Target, Cupin type-1 domain-containing protein from Chaetothyriales: MSADKVPTIVESSLTNNGQRTVVVSDLAPGAAAPPHYHTDFTETFTLIKGGMTVFLSPDMDEANLKPIPLEVGKPVTVPLNTLHSFIVPDEFTHVNVVFQPGSIGFEKTILIMRGMQEDHVYTNLSSPDSETGVMFYAVMSELTNTVVFVGKAKSDMDELQDVKGKAIEATKQELVAKYASEQQLKQAAGIE

Starting minibinder: RRRRTFFALLWAAFRFTFPGQVTVDELEELYEEAEEIAGGEYEIMLAEFLRAVVEYFRRRRAQ

Co-folded model of the target and the binder:
């Protein structure tokens, strides 16, 4: 039995001229995301079942994150450039997430996660050494347009991008070619 | 050095961050393991990232 669930793409941006991406996630008790923000899309969370709290901040200070417990069927939208996090505290939770505009990068991330999980492979496919493992994390942050707002860690990621941007791009292209090619994206979207 | 453990920690850290498929308790266990294996520049960066995330959630639990 797989204990790990990758989100299901319910509506791909390939089917609606890039207007949105819709996913459904199954989250176990204790699931969470650290404070982060996106520059390219809004996220709208709608609780289907269970319990989830989304935290939003009016600024980039994580001390100002304020809880918004989700209610079934009542959407909560995270605006662009808005620091947010979430936690699923007590029960298995089913949540709908709408990205507007659609994020092909997030769809690629979901396919890469699924492919790596199915292959039981956690190694970076492009590097002869261990440094590529950290670049895998940087690649996925770029694909999901995610800026993690955690002090020194954010500064370290910014420096990595400045110094190693070519290697990060190469790693991204290898993962995309293997798991999230144009053909695989179309198949996941139901086009082919 | 524990290459398999390092890649498992990286995979878990990614899943925790995107799309939140690792629990806080699992992250705390991974943080302890990351401290044990951190020896190179990039392993240290990952361990410091995990520590900062664990400290964030410890603060949230205390409040």
């Amino acid at each position: 039995m797989s204990a790990d669930k990758v989100p299901t793409i319910v509506e791909s941006s390939l089917t609606n001229n890039g207007q949105r991406t819709v996913v459904v996630s199954d989250l176990a008790p204790g699931a969470a995301a650290p404070p982060h923000y996106h520059t390219d899309f809004t996220e709208t969370f709608t609780l289907i079942k269970g319990g989830m709290t989304v935290f939003l901040s009016p600024d980039m200070d994580e001390a100002n994150l304020k809880p918004i417990p989700l209610e079934v069927g009542k959407p909560v939208t995270v605006p662009l450039n808005t620091l947010h996090s979430f936690i699923v505290p007590d029960e298995f939770t089913h949540v709908n997430v709408v990205f507007q505009p659609g994020s092909i990068g997030f769809e690629k991330t979901i396919l890469i996660m699924r492919g790596m999980q199915e292959d039981h492979v956690y190694t970076n496919l492009s590097s002869p050494d261990s440094e590529t493992g950290v670049m895998f994390y940087a690649v996925m942050s770029e694909l999901t347009n995610t800026v993690v707002f955690v002090g020194k860690a954010k500064s370290d990621m910014d420096e990595l991008q400045d110094v190693k941007g070519k290697a990060i791009e190469a790693t991204k292209q290898e993962l995309v070619a293997k798991y999230a090619s144009e053909q695989q994206l179309k198949q996941a979207a139901g086009i082919e | 050095r524990r290459r398999r453990t390092f890649f498992a920690l990286l995979w878990a850290a990614f899943r925790f961050t995107f799309p939140g498929q690792v629990t806080v308790d699992e992250l705390e266990e991974l943080y302890e393991e990351a401290e044990e294996i951190a020896g190179g520049e990039y392993e240290i960066m990952l361990a410091e990232f995990l520590r900062a995330v664990v400290e964030y959630f410890r603060r949230r639990r205390a409040q």

All structures here are modelled, and the effects on binding are estimates that no experiment has tested.

## Variant 1: F7->A

In the binder's first helix, F7 rests against target Y122 and T123. What happens when alanine replaces its ring?

Prediction: The modelled interaction gets weaker, and the starting design remains the reference. The variant cannot be placed reliably on the target, so lost aromatic packing is only a plausible explanation.

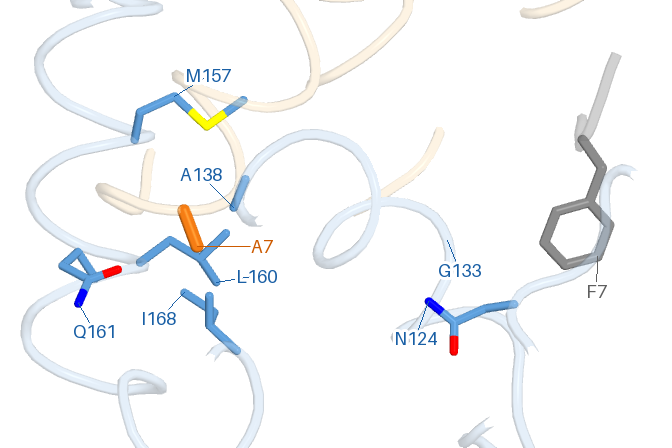
F7->A laid onto the earlier pose near target G133, M157 and L160, with the old side chain gray, the new one orange and target residues blue. Each close-up shows one of several predicted models, with close polar atoms joined by dashes; some don't hold up in repeat predictions, and the text doesn't count them.

## Variant 2: L10->W

On the same helix, L10 meets target G133, F136 and Y137. How does tryptophan fare here?

Prediction: A large gain in affinity is expected, and this becomes the reference. W10 lies against target G133, V134 and Y137, while binder F7 gains contacts. Glycine's lack of a side chain probably leaves room for the broad indole ring.

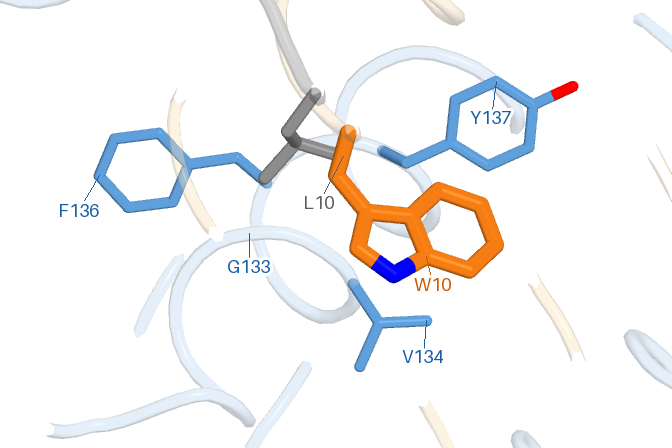
L10->W beside target G133, V134, F136 and Y137.

## Variant 3: P19->F

Binder P19, late in the first helix, touches target P7 and M113. What does phenylalanine do in its place?

Prediction: The modelled interaction gets much stronger, and the replacement is kept. F19 retains both partners and adds target V6, F106, T109 and I110, apparently filling a largely hydrophobic pocket beyond proline's reach.

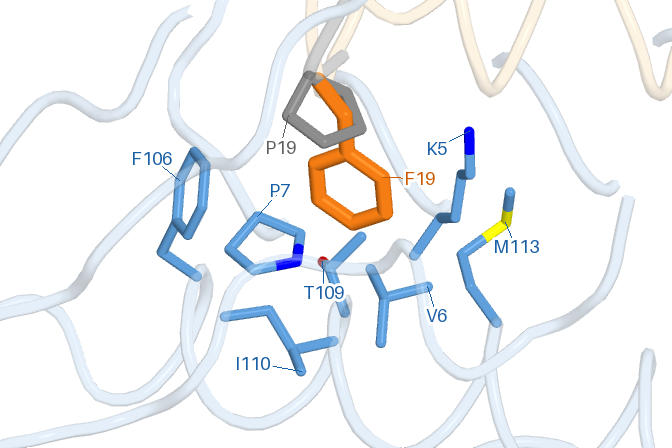
P19->F among target V6, P7, F106, T109, I110 and M113.

## Variant 4: F14->A/G40->D

First-helix F14 contacts target M113, F136, Y137 and M140, while the binder's loop residue G40 has no steady partner. What follows from shrinking one and charging the other?

Prediction: The pair is expected to enhance affinity and is carried forward. A14 still meets target M113 and F136, and D40 grazes S130. Less crowding or a new polar contact might help, but neither replacement is tested alone.

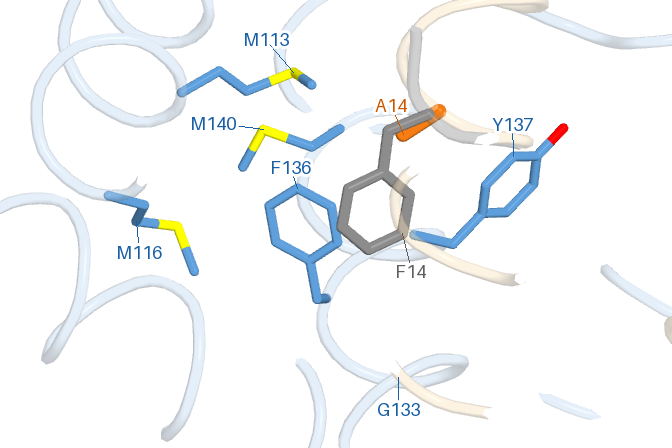
F14->A near target M113, F136, Y137 and M140.

## Variant 5: F7->A/R60->V

Binder F7 now touches target V121, Y122, S127, P128, T132 and G133. Third-helix R60 meets target F55 and hydrogen-bonds to the L65 backbone. Does shortening both matter?

Prediction: Computed affinity is about the same, so the reference stands. A7 keeps target Y122 and P128, V60 keeps F55, and binder R61 reaches I87. The replacements already adopted may make F7's ring dispensable.

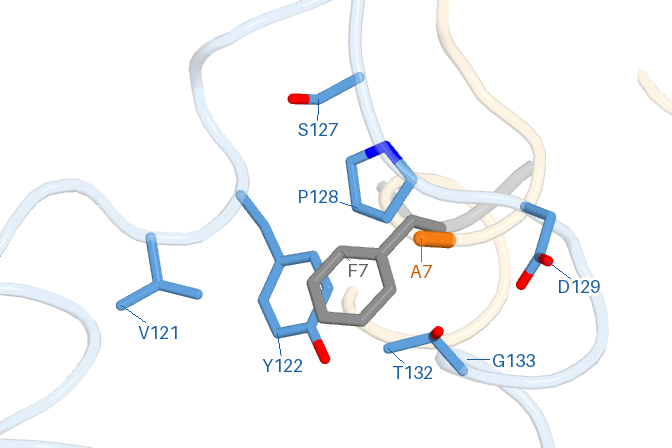
F7->A near target V121, Y122, P128 and T132.

## Variant 6: V24->M

V24, in the binder's second helix, forms a backbone hydrogen bond with target G30. What does a longer side chain bring?

Prediction: Little change in affinity is expected, and valine stays. M24 preserves the bond, which needs no particular side chain, and adds contact with target A32 without evident benefit.

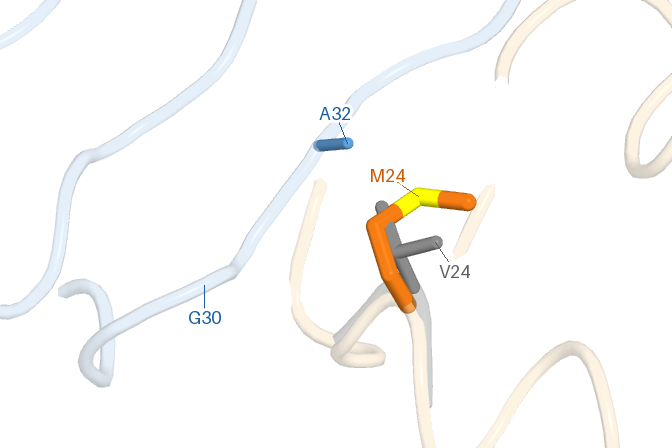
V24->M beside target G30 and A32.

## Variant 7: Y56->L

Third-helix Y56 lies against target P35, E62 and L65 and hydrogen-bonds to S85. How does leucine compare?

Prediction: The modelled interaction holds roughly steady, leaving the reference unchanged. L56 retains only target P35, but binder R60 now bonds to S85, which may compensate.

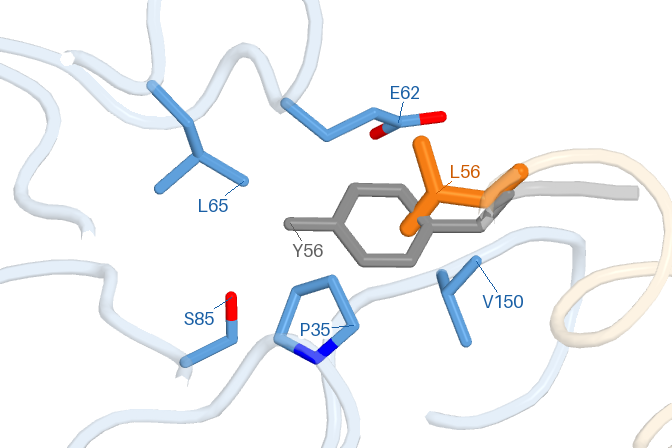
Y56->L near target P35, E62, L65 and S85.

## Variant 8: F7->S/W11->S/M45->F

Binder F7 covers the patch around target Y122 and P128, and first-helix W11 contacts M113, M116, Q117, Y122 and F136. Third-helix M45 meets target V134 and D156. How do two serines and a phenylalanine fare?

Prediction: Together they are expected to reduce affinity and are dropped. S7 touches target L125, S11 only skims Y122 and F136, and F45 adds M157. Losing W11's broad hydrophobic surface is a likely cause, though it is not isolated.

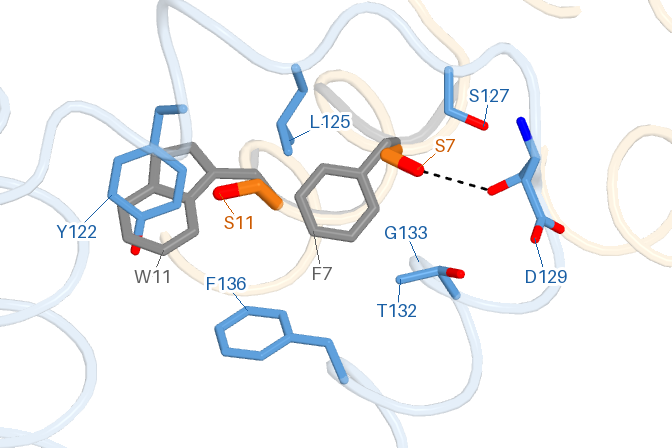
F7->S/W11->S near target Y122, L125 and F136.

## Variant 9: F7->W/W10->N/F16->M

Next to F7's patch, binder W10 contacts target G133, V134 and Y137 and hydrogen-bonds to S130. First-helix F16 covers target A32, A33 and P34. What is the net effect of replacing all three?

Prediction: Expected affinity hardly moves, and the reference is retained. N10 touches target G133 and bonds to its backbone, M16 keeps only P34, and W7 reaches F136. The larger ring at position 7 may offset packing lost elsewhere.

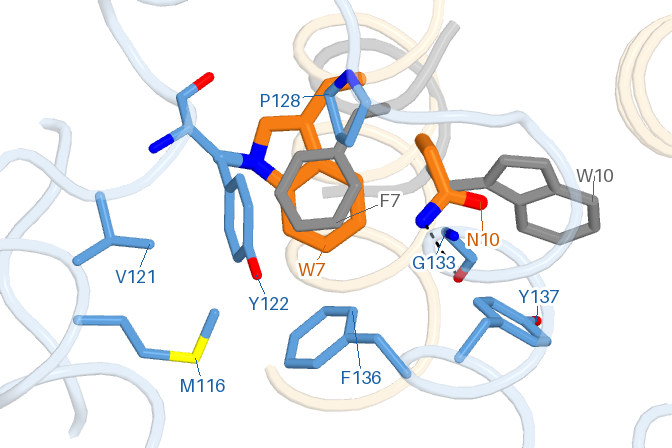
F7->W/W10->N near target Y122, P128, G133, F136 and Y137.

## Variant 10: V22->I

In a binder loop, V22 shares a backbone hydrogen bond with target A32. Does one more carbon make a difference?

Prediction: The modelled interaction is about as strong, so valine remains. I22 only brushes target A31 and A32, without that bond, while binder V53 gains P34, perhaps balancing the loss.

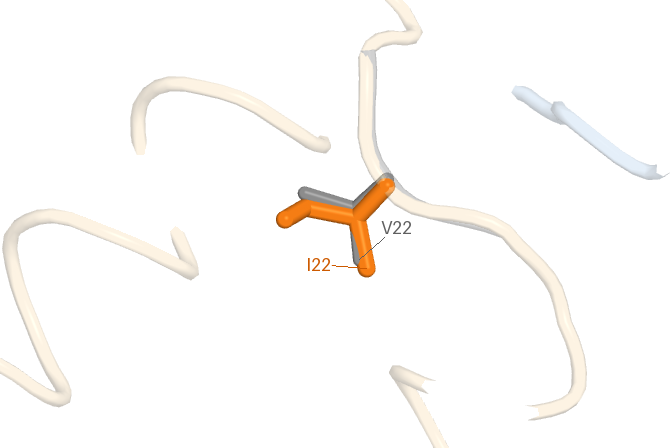
V22->I, with no target residue close enough to be drawn.

## Variant 11: F6->N/F7->K/A52->F

First-helix F6 touches target S130, F7 covers the Y122 patch, and third-helix A52 meets target V150. What comes of two polar residues and a new ring?

Prediction: The modelled interaction gets weaker, and none is kept. N6 retains target S130, while K7 contacts T123, P128 and T132 and bonds to the S127 backbone. F52 loses V150 and scarcely reaches F149. The ring may fit poorly, or lysine may suit its patch badly.

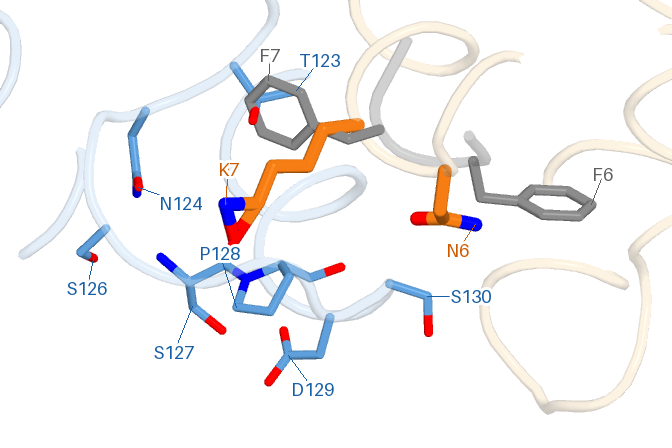
F6->N/F7->K near target T123, S127, P128 and S130.

## Variant 12: F6->S/F7->A/R60->M

Again, binder F6 meets target S130, F7 the Y122 patch, and R60 both F55 and the L65 backbone. What about serine, alanine and methionine?

Prediction: This combination is expected to enhance affinity and becomes the reference. S6 keeps target S130, A7 keeps Y122, M60 keeps F55, and binder F57 gains P34. Since F7->A/R60->V was neutral, S6 or M60 probably contributes, although the contacts do not clearly explain the gain.

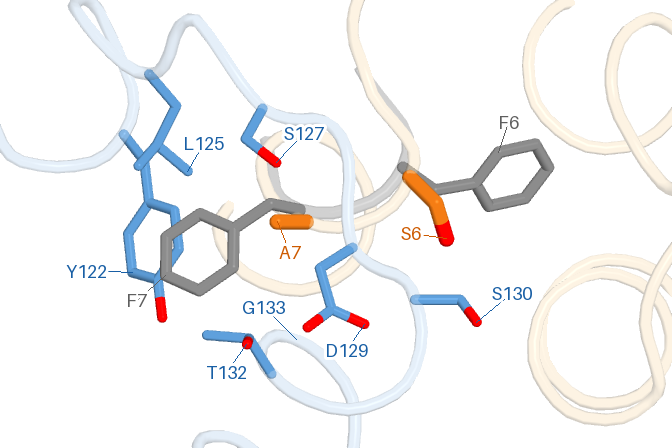
F6->S/F7->A near target Y122, S127, S130 and G133.

## Variant 13: T5->R/T23->W

Both threonines sit in binder loops, T5 against target P128 and T23 against G30 and A31. How do larger residues behave there?

Prediction: Lower affinity is expected, so both threonines stay. R5 has no steady partner, and W23 trades target A31 for A28 while keeping G30. Compact residues may fit these sites better, though either replacement could be responsible.

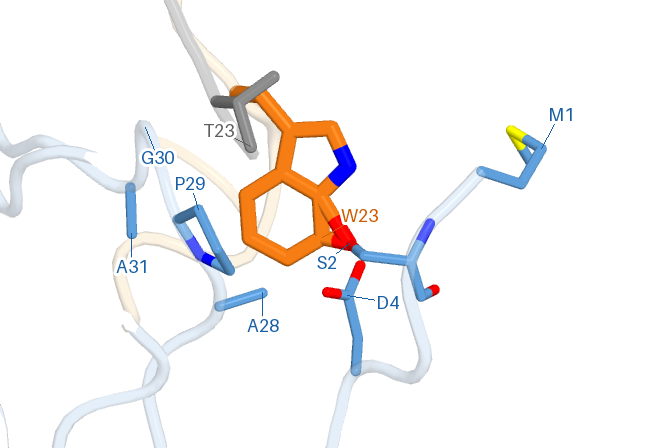
T23->W near target A28, P29, G30 and A31.

## Variant 14: V24->L

Binder V24 still bonds through its backbone to target G30. What does leucine change?

Prediction: Computed affinity stays roughly level, and the reference holds. Like methionine, L24 keeps the bond and reaches target A32, again suggesting that the backbone matters most here.

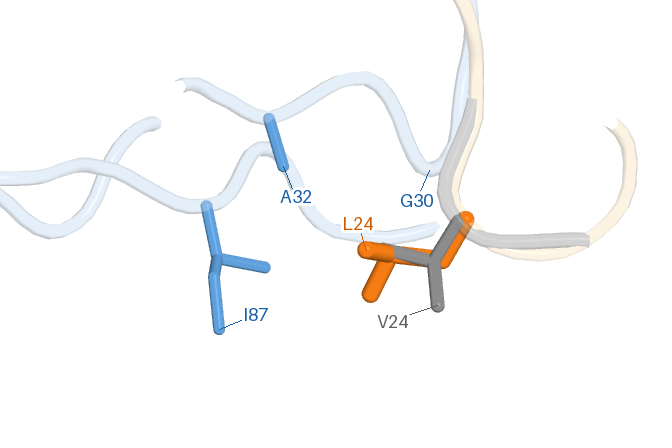
V24->L near target G30, A32 and I87.

## Variant 15: F49->V/V53->R/M60->F

Along the binder's third helix, F49 contacts target V148, V150 and A153, V53 meets P34, and M60 meets F55. What happens when bulk is redistributed and a charge added?

Prediction: The modelled interaction gets much weaker, and the variant is set aside. V49 touches only target F149, although R53 adds a salt bridge to E62 and F60 adds I87. Losing F49's hydrophobic packing may outweigh these gains, but the individual effects are unresolved.

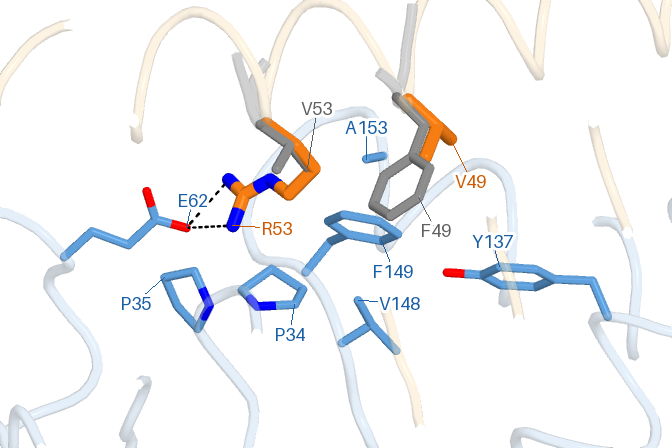
F49->V/V53->R near target P34, E62, V148, F149 and A153.

## What the predictions favor

The best design overall is variant 12, predicted to bind far more strongly than the start. It carries F6->S/F7->A/L10->W/F14->A/P19->F/G40->D/R60->M.

Final sequence: RRRRTSAALWWAAARFTFFGQVTVDELEELYEEAEEIAGDEYEIMLAEFLRAVVEYFRRMRAQ

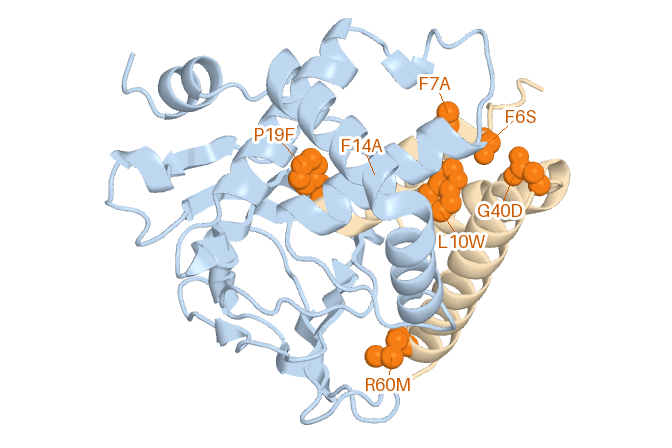
The final complex, with the target pale blue, the binder pale orange and side chains that differ from the start as orange spheres.

The predictions most clearly favor two large aromatics on the binder's first helix: W10 over target G133, V134 and Y137, and F19 in the pocket around F106 and I110. Combined replacements also suggest keeping W11 against target M113 and F136, and F49 against V148, V150 and A153.

Elsewhere, more bulk is not reliably better. With W10 and F19 present, the favored combinations have small residues at binder positions 6, 7 and 14, aspartate at 40 and methionine at 60. Position 24 accepts several aliphatic side chains while keeping its backbone bond. On the less certain evidence of grouped replacements, the predictions argue against shrinking positions 11 and 49 or placing large residues at 5, 23, 52 and 53.